The target is coproporphyrinogen III oxidase from Pseudomonadota.

Target sequence: MTAVVPLWVPVATALAGMGGALGSQFLSHYFAARREKKAADKKLASERAYIGSQLMIILAGFRVQCHEFSRFPVKDDGILPRPKAPDFSRVKGDWTVLDGVLQLRIHRLAFLRTQHEARLDAVFEEYTDGHEYRETASDVYQKLVGECDGIIQELSTLCALPSPWSLDE

Starting minibinder sequence: SKPKLKVILVLDDGSERLLGEVDIPEDIEEESLILKAKRKGNVIQVQVSDDYVVVIPTKHAVIIKILDENNNVLKKARVEKN

In silico complex, binder last:
Amino acid sequence: MTAVVPLWVPVATALAGMGGALGSQFLSHYFAARREKKAADKKLASERAYIGSQLMIILAGFRVQCHEFSRFPVKDDGILPRPKAPDFSRVKGDWTVLDGVLQLRIHRLAFLRTQHEARLDAVFEEYTDGHEYRETASDVYQKLVGECDGIIQELSTLCALPSPWSLDE
Amino acid sequence: SKPKLKVILVLDDGSERLLGEVDIPEDIEEESLILKAKRKGNVIQVQVSDDYVVVIPTKHAVIIKILDENNNVLKKARVEKN
């Protein structure tokens, strides 16, 4: 018994085999790329949360100091330490997961503090009573509170974290 | 261990008042204490070290003292008037 295989059958089988192999390679490549993207996105989000939580706490601490000093008490029996520059040297993680403008804004806080302290020292030396000193201190440290709040809001949004002040809710 | 330092005001009637205790980082030693105090009206600005400035709203302090945990005087400064 002799089976006749038309010439087009081996050609069609080869073309079907090539199409199946190419389709399988495409689907395999597509799903691998999707898994890699998912893993990269998860890593980015994790790295942002890691650095963002540390930064938000340091900034919240600096904000508290600025806020307390800006309320300069009238009573004669307090100690009012001038706020120390925020110390970012112990922050762990990859800063490059934050955009460059945000990084600049964060690091600029120490510079702004130095500028405001120079202004406050000049007022202290210029005037013979404490009134101008108190008004200037309130003004410059309230500005620093506002800058900290702006940075914390940007970090909260970028890093998908609640602000330090809203964790109870 | 890290000793706590005490900040004492000596007032113009001779009495002393504890303002507080300061947790001192390991790198703040006696030789790094500056302790300069200036008064303008009812505000005293006290430079305790390069990075630590306090403001004391009072007319009455004449001397600032820094004591160790055993109440030994480490440093004192007269408040300068202007």

Every structure and every effect on binding described here was computed by a predictive model, and none was measured.

The first candidate carried K40N. The binder's Lys40, on its third strand, lay against the target's Phe124 and hydrogen-bonded to the backbone of Glu125. The mutation was predicted to impair binding severely, and the model could not place the binder with confidence. Asparagine is short and neutral, so it probably lacked the reach and charge that suited lysine to this spot. The starting sequence remained the working design.

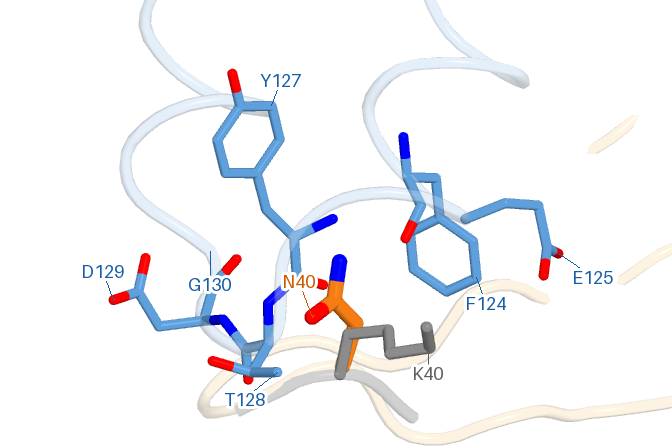
K40N laid onto the earlier pose near Phe124 and Glu125, with the old side chain in gray, the new one in orange and target residues in blue. These views use one predicted model apiece and draw its polar contacts as dashes; the discussion ignores those that don't recur across predictions.

K40M replaced the same lysine, again against the target's Phe124 and Glu125. Predicted binding fell sharply, and no reliable complex emerged. Methionine keeps much of lysine's length but lacks its charged, hydrogen-bonding tip, which suggests that reach alone was not enough.

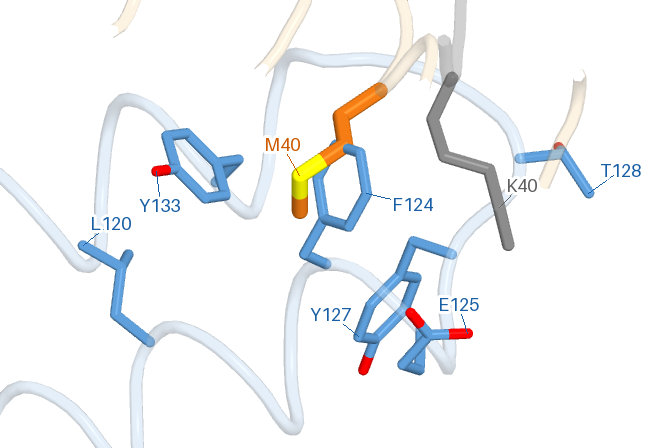
K40M overlaid on the earlier pose, near the target's Phe124, Glu125 and Tyr127.

Next door on the binder, R39S changed an arginine that only grazed the target's Phe124. This was predicted to impair binding greatly, leaving the binder's position uncertain. So faint a contact does not explain the loss.

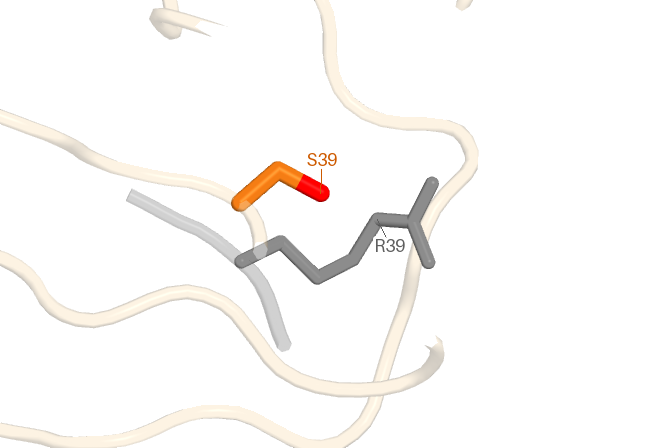
R39S, with no target residue close enough to be drawn.

V55T moved to the binder's fifth strand. Val55 nestled among the target's Phe69, Phe72, Arg82 and Tyr133, while its backbone hydrogen-bonded to that of Leu80. The model predicted much weaker binding and offered no dependable arrangement. Threonine has nearly the shape of valine but trades a methyl for a hydroxyl, and burying that polar group among aromatic rings was probably costly.

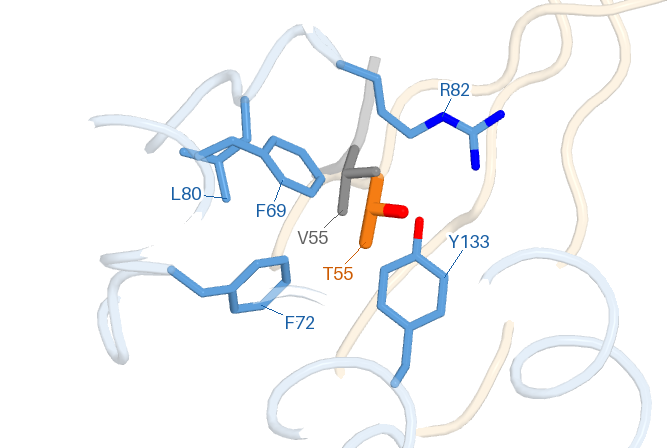
V55T superimposed on the earlier pose, among the target's Phe69, Phe72, Leu80, Arg82 and Tyr133.

On the same strand, V53E altered a valine that rested against the target's Arg82 and paired with it backbone to backbone. A large drop in binding was predicted, with no trustworthy pose. Glutamate might seem a natural partner for arginine, but the target's acidic Asp121 was also nearby, and glutamate favors a strand less than valine does. Either could have contributed.

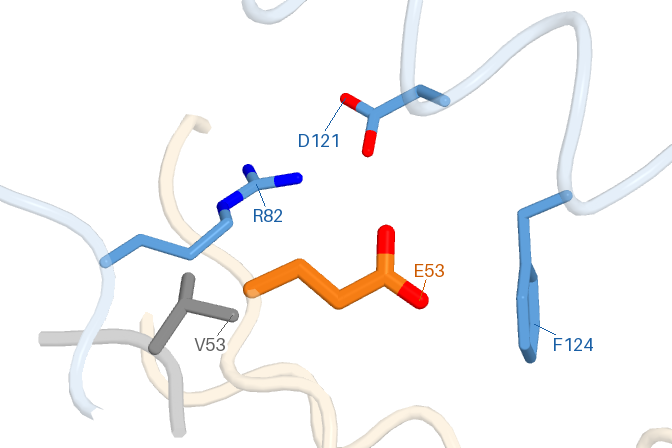
V53E laid onto the earlier pose, beside the target's Arg82, Asp121 and Phe124.

R39F returned to the binder's Arg39, with its glancing contact on the target's Phe124, and put in an aromatic ring. The candidate was predicted to bind far more weakly and could not be docked convincingly. With both serine and phenylalanine faring poorly, the arginine may have mattered for its charge or for the binder's own fold, though the contacts did not show how.

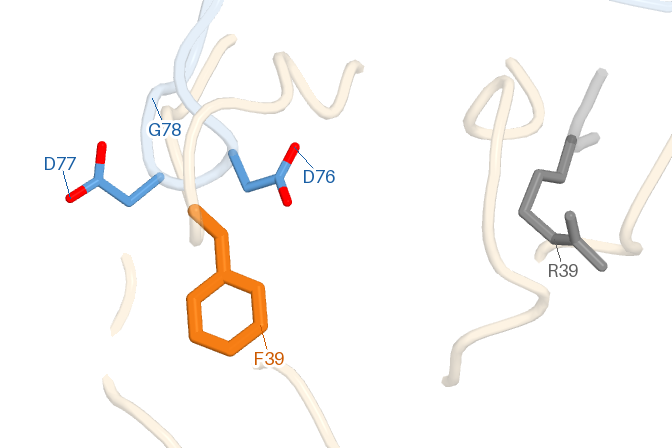
R39F overlaid on the earlier pose, with the target's Asp76, Asp77 and Gly78.

The binder's Ile56, on the fifth strand, just brushed the target's Gly78, and I56F enlarged it. The mutation was predicted to impair binding heavily, and the complex became uncertain. Isoleucine branches close to the backbone, a shape that favors strands, so losing that branch may have unsettled the edge that paired with the target.

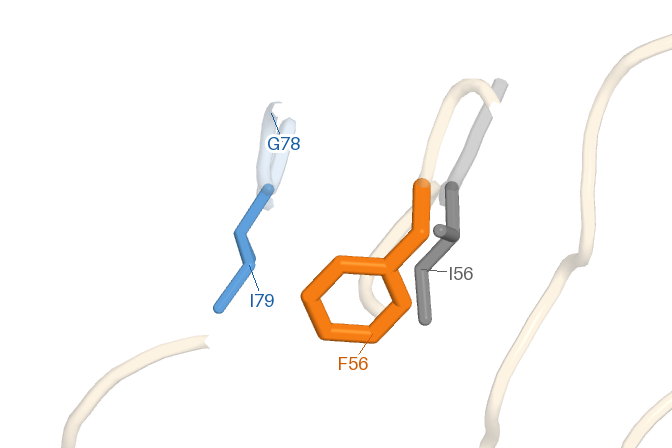
I56F superimposed on the earlier pose, next to the target's Gly78 and Ile79.

K40W put tryptophan where the binder's lysine met the target's Phe124 and the Glu125 backbone. Binding was expected to be far weaker, and the model settled on no credible pose. A large ring could in principle stack on phenylalanine, but it apparently could not stand in for a flexible, positively charged chain.

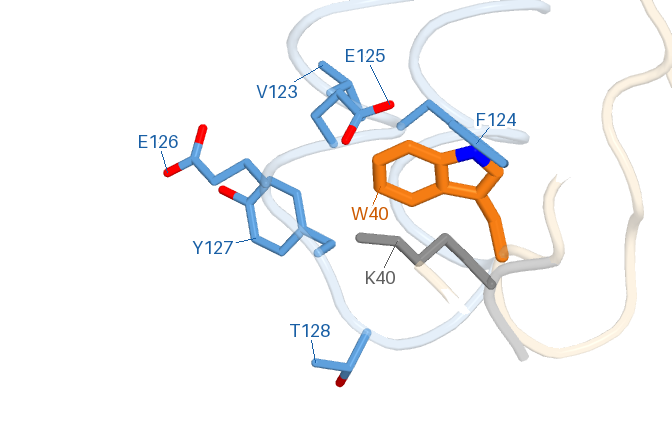
K40W laid onto the earlier pose, along the target's stretch from Val123 to Thr128.

K40L tried a compact hydrophobic residue at the same contact with the target's Phe124 and Glu125. The prediction was a steep loss of binding, without a well-defined complex. Like asparagine, methionine and tryptophan, leucine removed the positive charge, which made that the likeliest common cause.

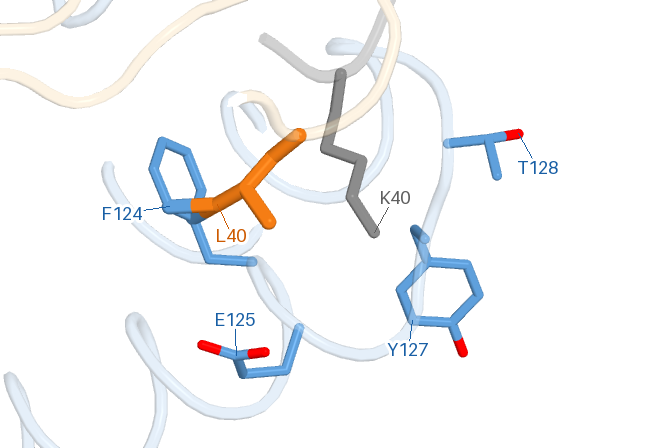
K40L near the target's Phe124, Glu125, Tyr127 and Thr128.

P57F changed a proline on the binder's fifth strand that lightly touched the target's Pro73, Lys75 through Gly78, and Arg134. It was predicted to improve binding, and this candidate became the working design. Phe57 pressed against the target's Phe72, Tyr133 and Arg134 and formed a backbone hydrogen bond with Gly78. The binder's Val43 also gained contact with Phe124 and its Ile56 with Ile79, while its Gln45 lost a hydrogen bond to Asp121 and its Val55 left Phe72. The ring probably filled an aromatic patch that proline had left open, and replacing proline also supplied a backbone NH for strand pairing.

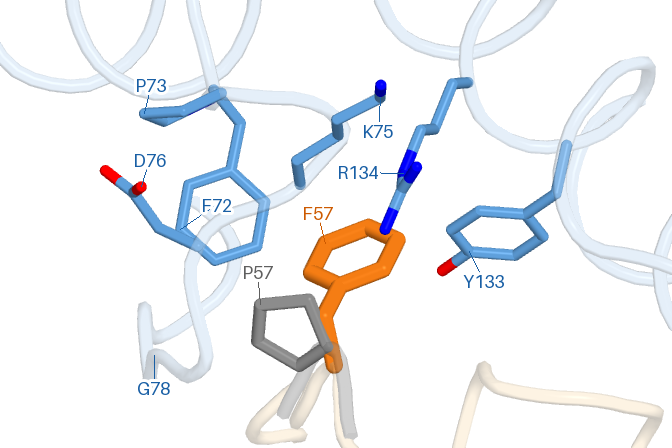
P57F among the target's Phe72, Gly78, Tyr133 and Arg134.

With Phe57 in place, V43A trimmed a valine on the binder's fourth strand that sat against the target's Phe124, Gly130 and Tyr133. Predicted binding dropped dramatically, and the binder had no secure placement. Alanine was probably too small to fill the space between the aromatic rings.

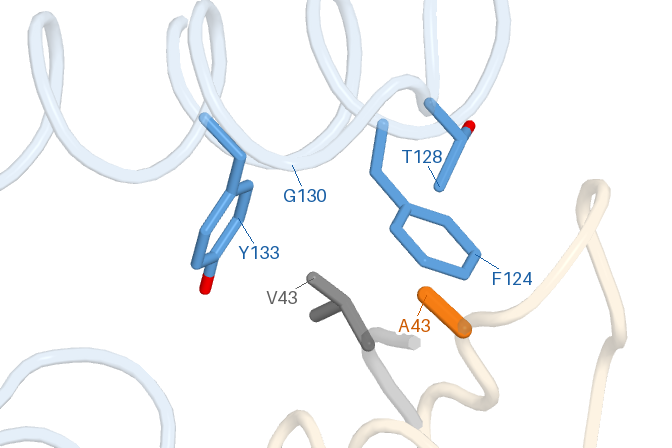
V43A beside the target's Phe124, Thr128, Gly130 and Tyr133.

I56L rearranged the binder's Ile56, which now leaned on the target's Ile79, into its isomer. The mutation was predicted to impair binding. Leu56 still touched Ile79, but the binder's Gly41 lost its backbone hydrogen bond to the target's Thr128, and its Val43 drew away from Gly130. Leucine, like phenylalanine, lacks isoleucine's branch near the backbone, which may have helped hold the binder's sheet in position.

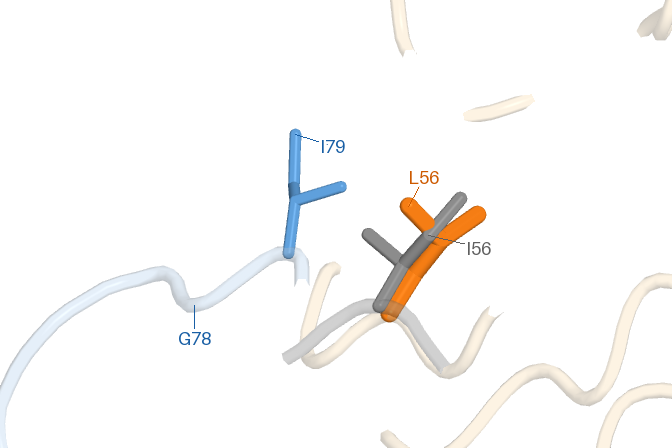
I56L next to the target's Gly78 and Ile79.

Y52W swapped one aromatic residue for another on the binder's fifth strand, where Tyr52 lay across the target's Pro81 and Lys84. The model predicted far poorer binding and found no convincing pose. Tryptophan's wider double ring may not have fitted the surface that tyrosine covered.

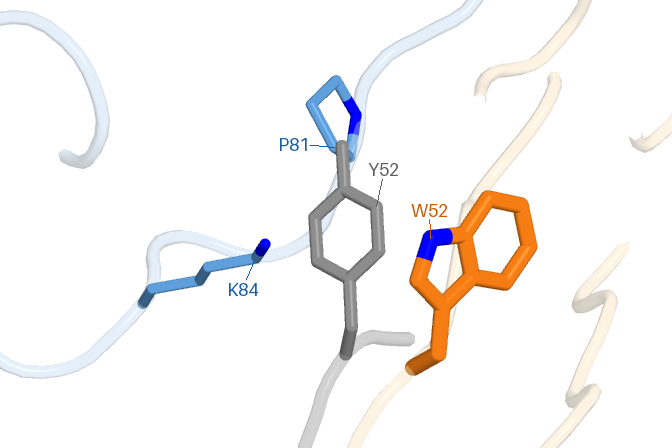
Y52W against the target's Pro81 and Lys84.

V54I added a carbon to the binder's Val54, which contacted the target's Ile79 and Pro81. Predicted binding was essentially unchanged. Ile54 kept the same partners, and the binder's Phe57 picked up a backbone hydrogen bond to the target's Asp77 without evident benefit. Both branched side chains seemed to fit, and the working design retained valine.

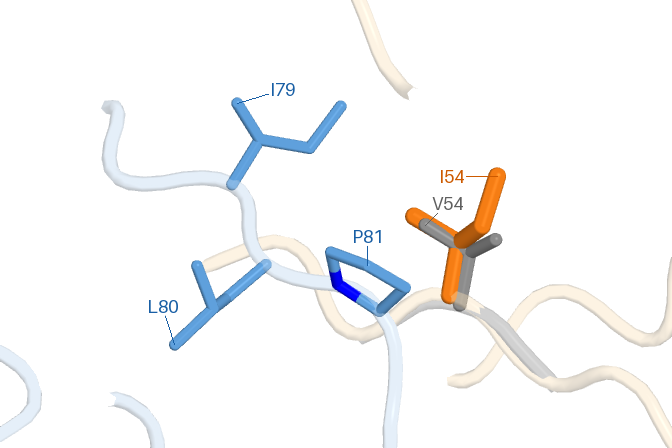
V54I alongside the target's Ile79, Leu80 and Pro81.

N42Q lengthened an asparagine in a binder loop that skimmed the target's Gly130 and Arg134. This was predicted to impair binding drastically, leaving no pose that could be trusted. The contacts offered little explanation, although asparagine adopts tight-turn geometries more readily than glutamine and may have shaped the loop.

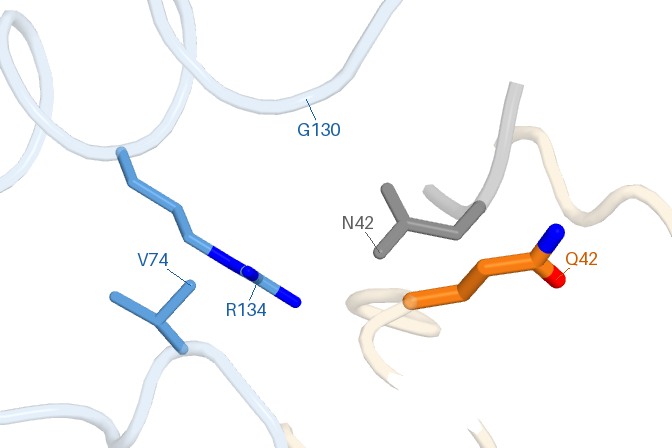
N42Q overlaid on the earlier pose, near the target's Val74, Gly130 and Arg134.

K40R revisited the binder's Lys40, still resting on the target's Phe124 and hydrogen-bonded to the Glu125 backbone. The mutation was predicted to improve binding greatly, and it joined P57F in the working design. Arg40 kept the Phe124 contact and formed a salt bridge with Glu125. Elsewhere, the binder's Leu9 reached the target's Asp77, its Leu19 reached Gly78 and its Asp27 formed a salt bridge with Lys84, while its Val43 lost touch with Gly130. Arginine preserved the charge that the other substitutions had removed, and its longer reach and broad tip probably engaged the glutamate better.

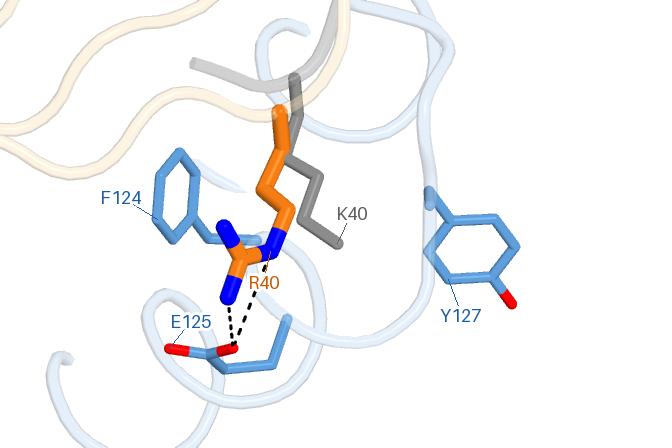
K40R with the target's Phe124, Glu125 and Tyr127.

Q45L changed a glutamine on the binder's fourth strand. In the updated working design, Gln45 hydrogen-bonded to the target's Arg82, Asp121 and Tyr133 and lay against Phe124 and Tyr133. Much weaker binding was predicted. Leu45 kept the aromatic contacts but none of the hydrogen bonds. The binder's Leu9 and Pro25 also parted from the target's Asp77 and Lys84, respectively, and its Asp51 lost a salt bridge to Arg113. Leucine probably left the target's polar groups buried without a partner.

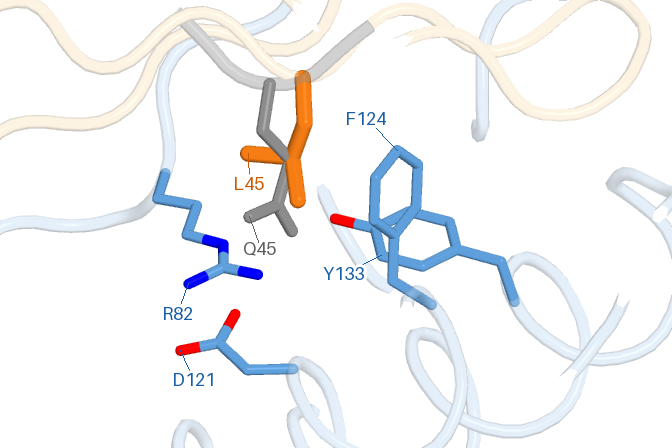
Q45L among the target's Arg82, Asp121, Phe124 and Tyr133.

L19P placed proline in the binder's second strand, where Leu19 covered the target's Asp77, Gly78 and Ile79. It was predicted to impair binding substantially. Pro19 still touched Asp77 and Ile79, and the binder's Phe57 gained contact with the target's Val74 and a backbone hydrogen bond to Asp77. These additions did not compensate, perhaps because proline covers less surface and tends to distort a strand.

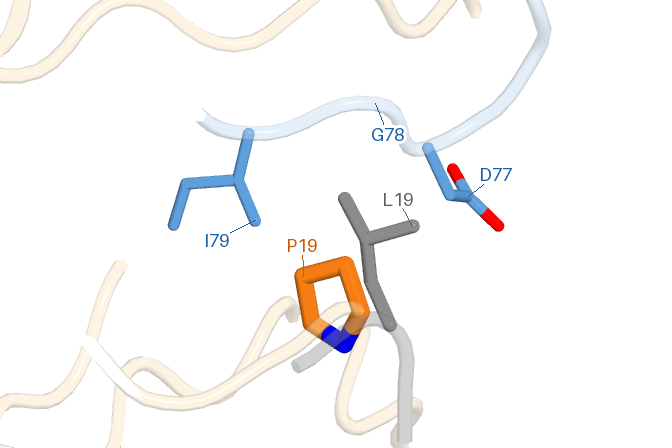
L19P beside the target's Asp77, Gly78 and Ile79.

The best design overall combined P57F and K40R. It was predicted to bind far better than the starting sequence, and its interface was modelled with confidence.

Final sequence: SKPKLKVILVLDDGSERLLGEVDIPEDIEEESLILKAKRRGNVIQVQVSDDYVVVIFTKHAVIIKILDENNNVLKKARVEKN

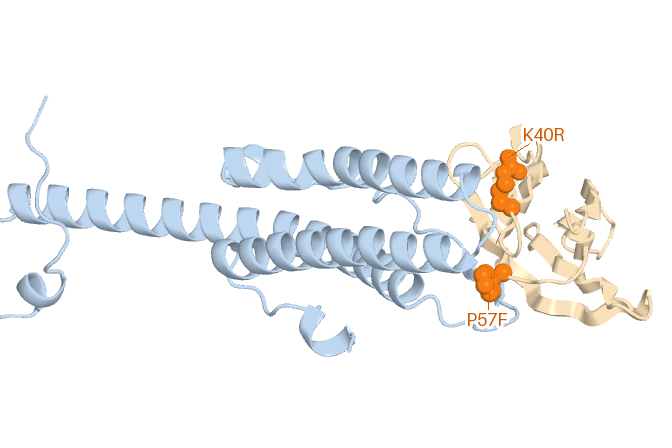
The final complex, with the target in pale blue, the binder in pale orange and the mutated side chains, Arg40 and Phe57, as orange spheres.

For this target, the predictions favor a binder whose fifth strand pairs with the target's backbone at Gly78, Leu80 and Arg82, through binder positions 57, 55 and 53. Along that strand they favor tyrosine at 52, valine at 53, valine or isoleucine at 54, isoleucine at 56 and phenylalanine at 57. Hydrophobic side chains suit the target's aromatic patch, with the binder's Val55 against Phe69 and Tyr133, its Phe57 against Phe72, and its Val43 against Phe124 and Tyr133. The binder's Leu19 helps cover the target's Ile79.

The predictions also favor specific polar partners. Binder position 40 calls for a long, positive side chain, preferably arginine, beside the target's Phe124 and Glu125. Position 45 suits glutamine, which can hydrogen-bond to the target's Arg82, Asp121 and Tyr133. The changes they disfavor are neutral residues at 40, leucine at 45, polar or acidic replacements for the valines at 53 and 55, a smaller residue at 43, tryptophan at 52, loss of the branch at 56 and proline at 19. The binder's Arg39 and Asn42 appear worth keeping too, since light contact with the target did not make them safe to change.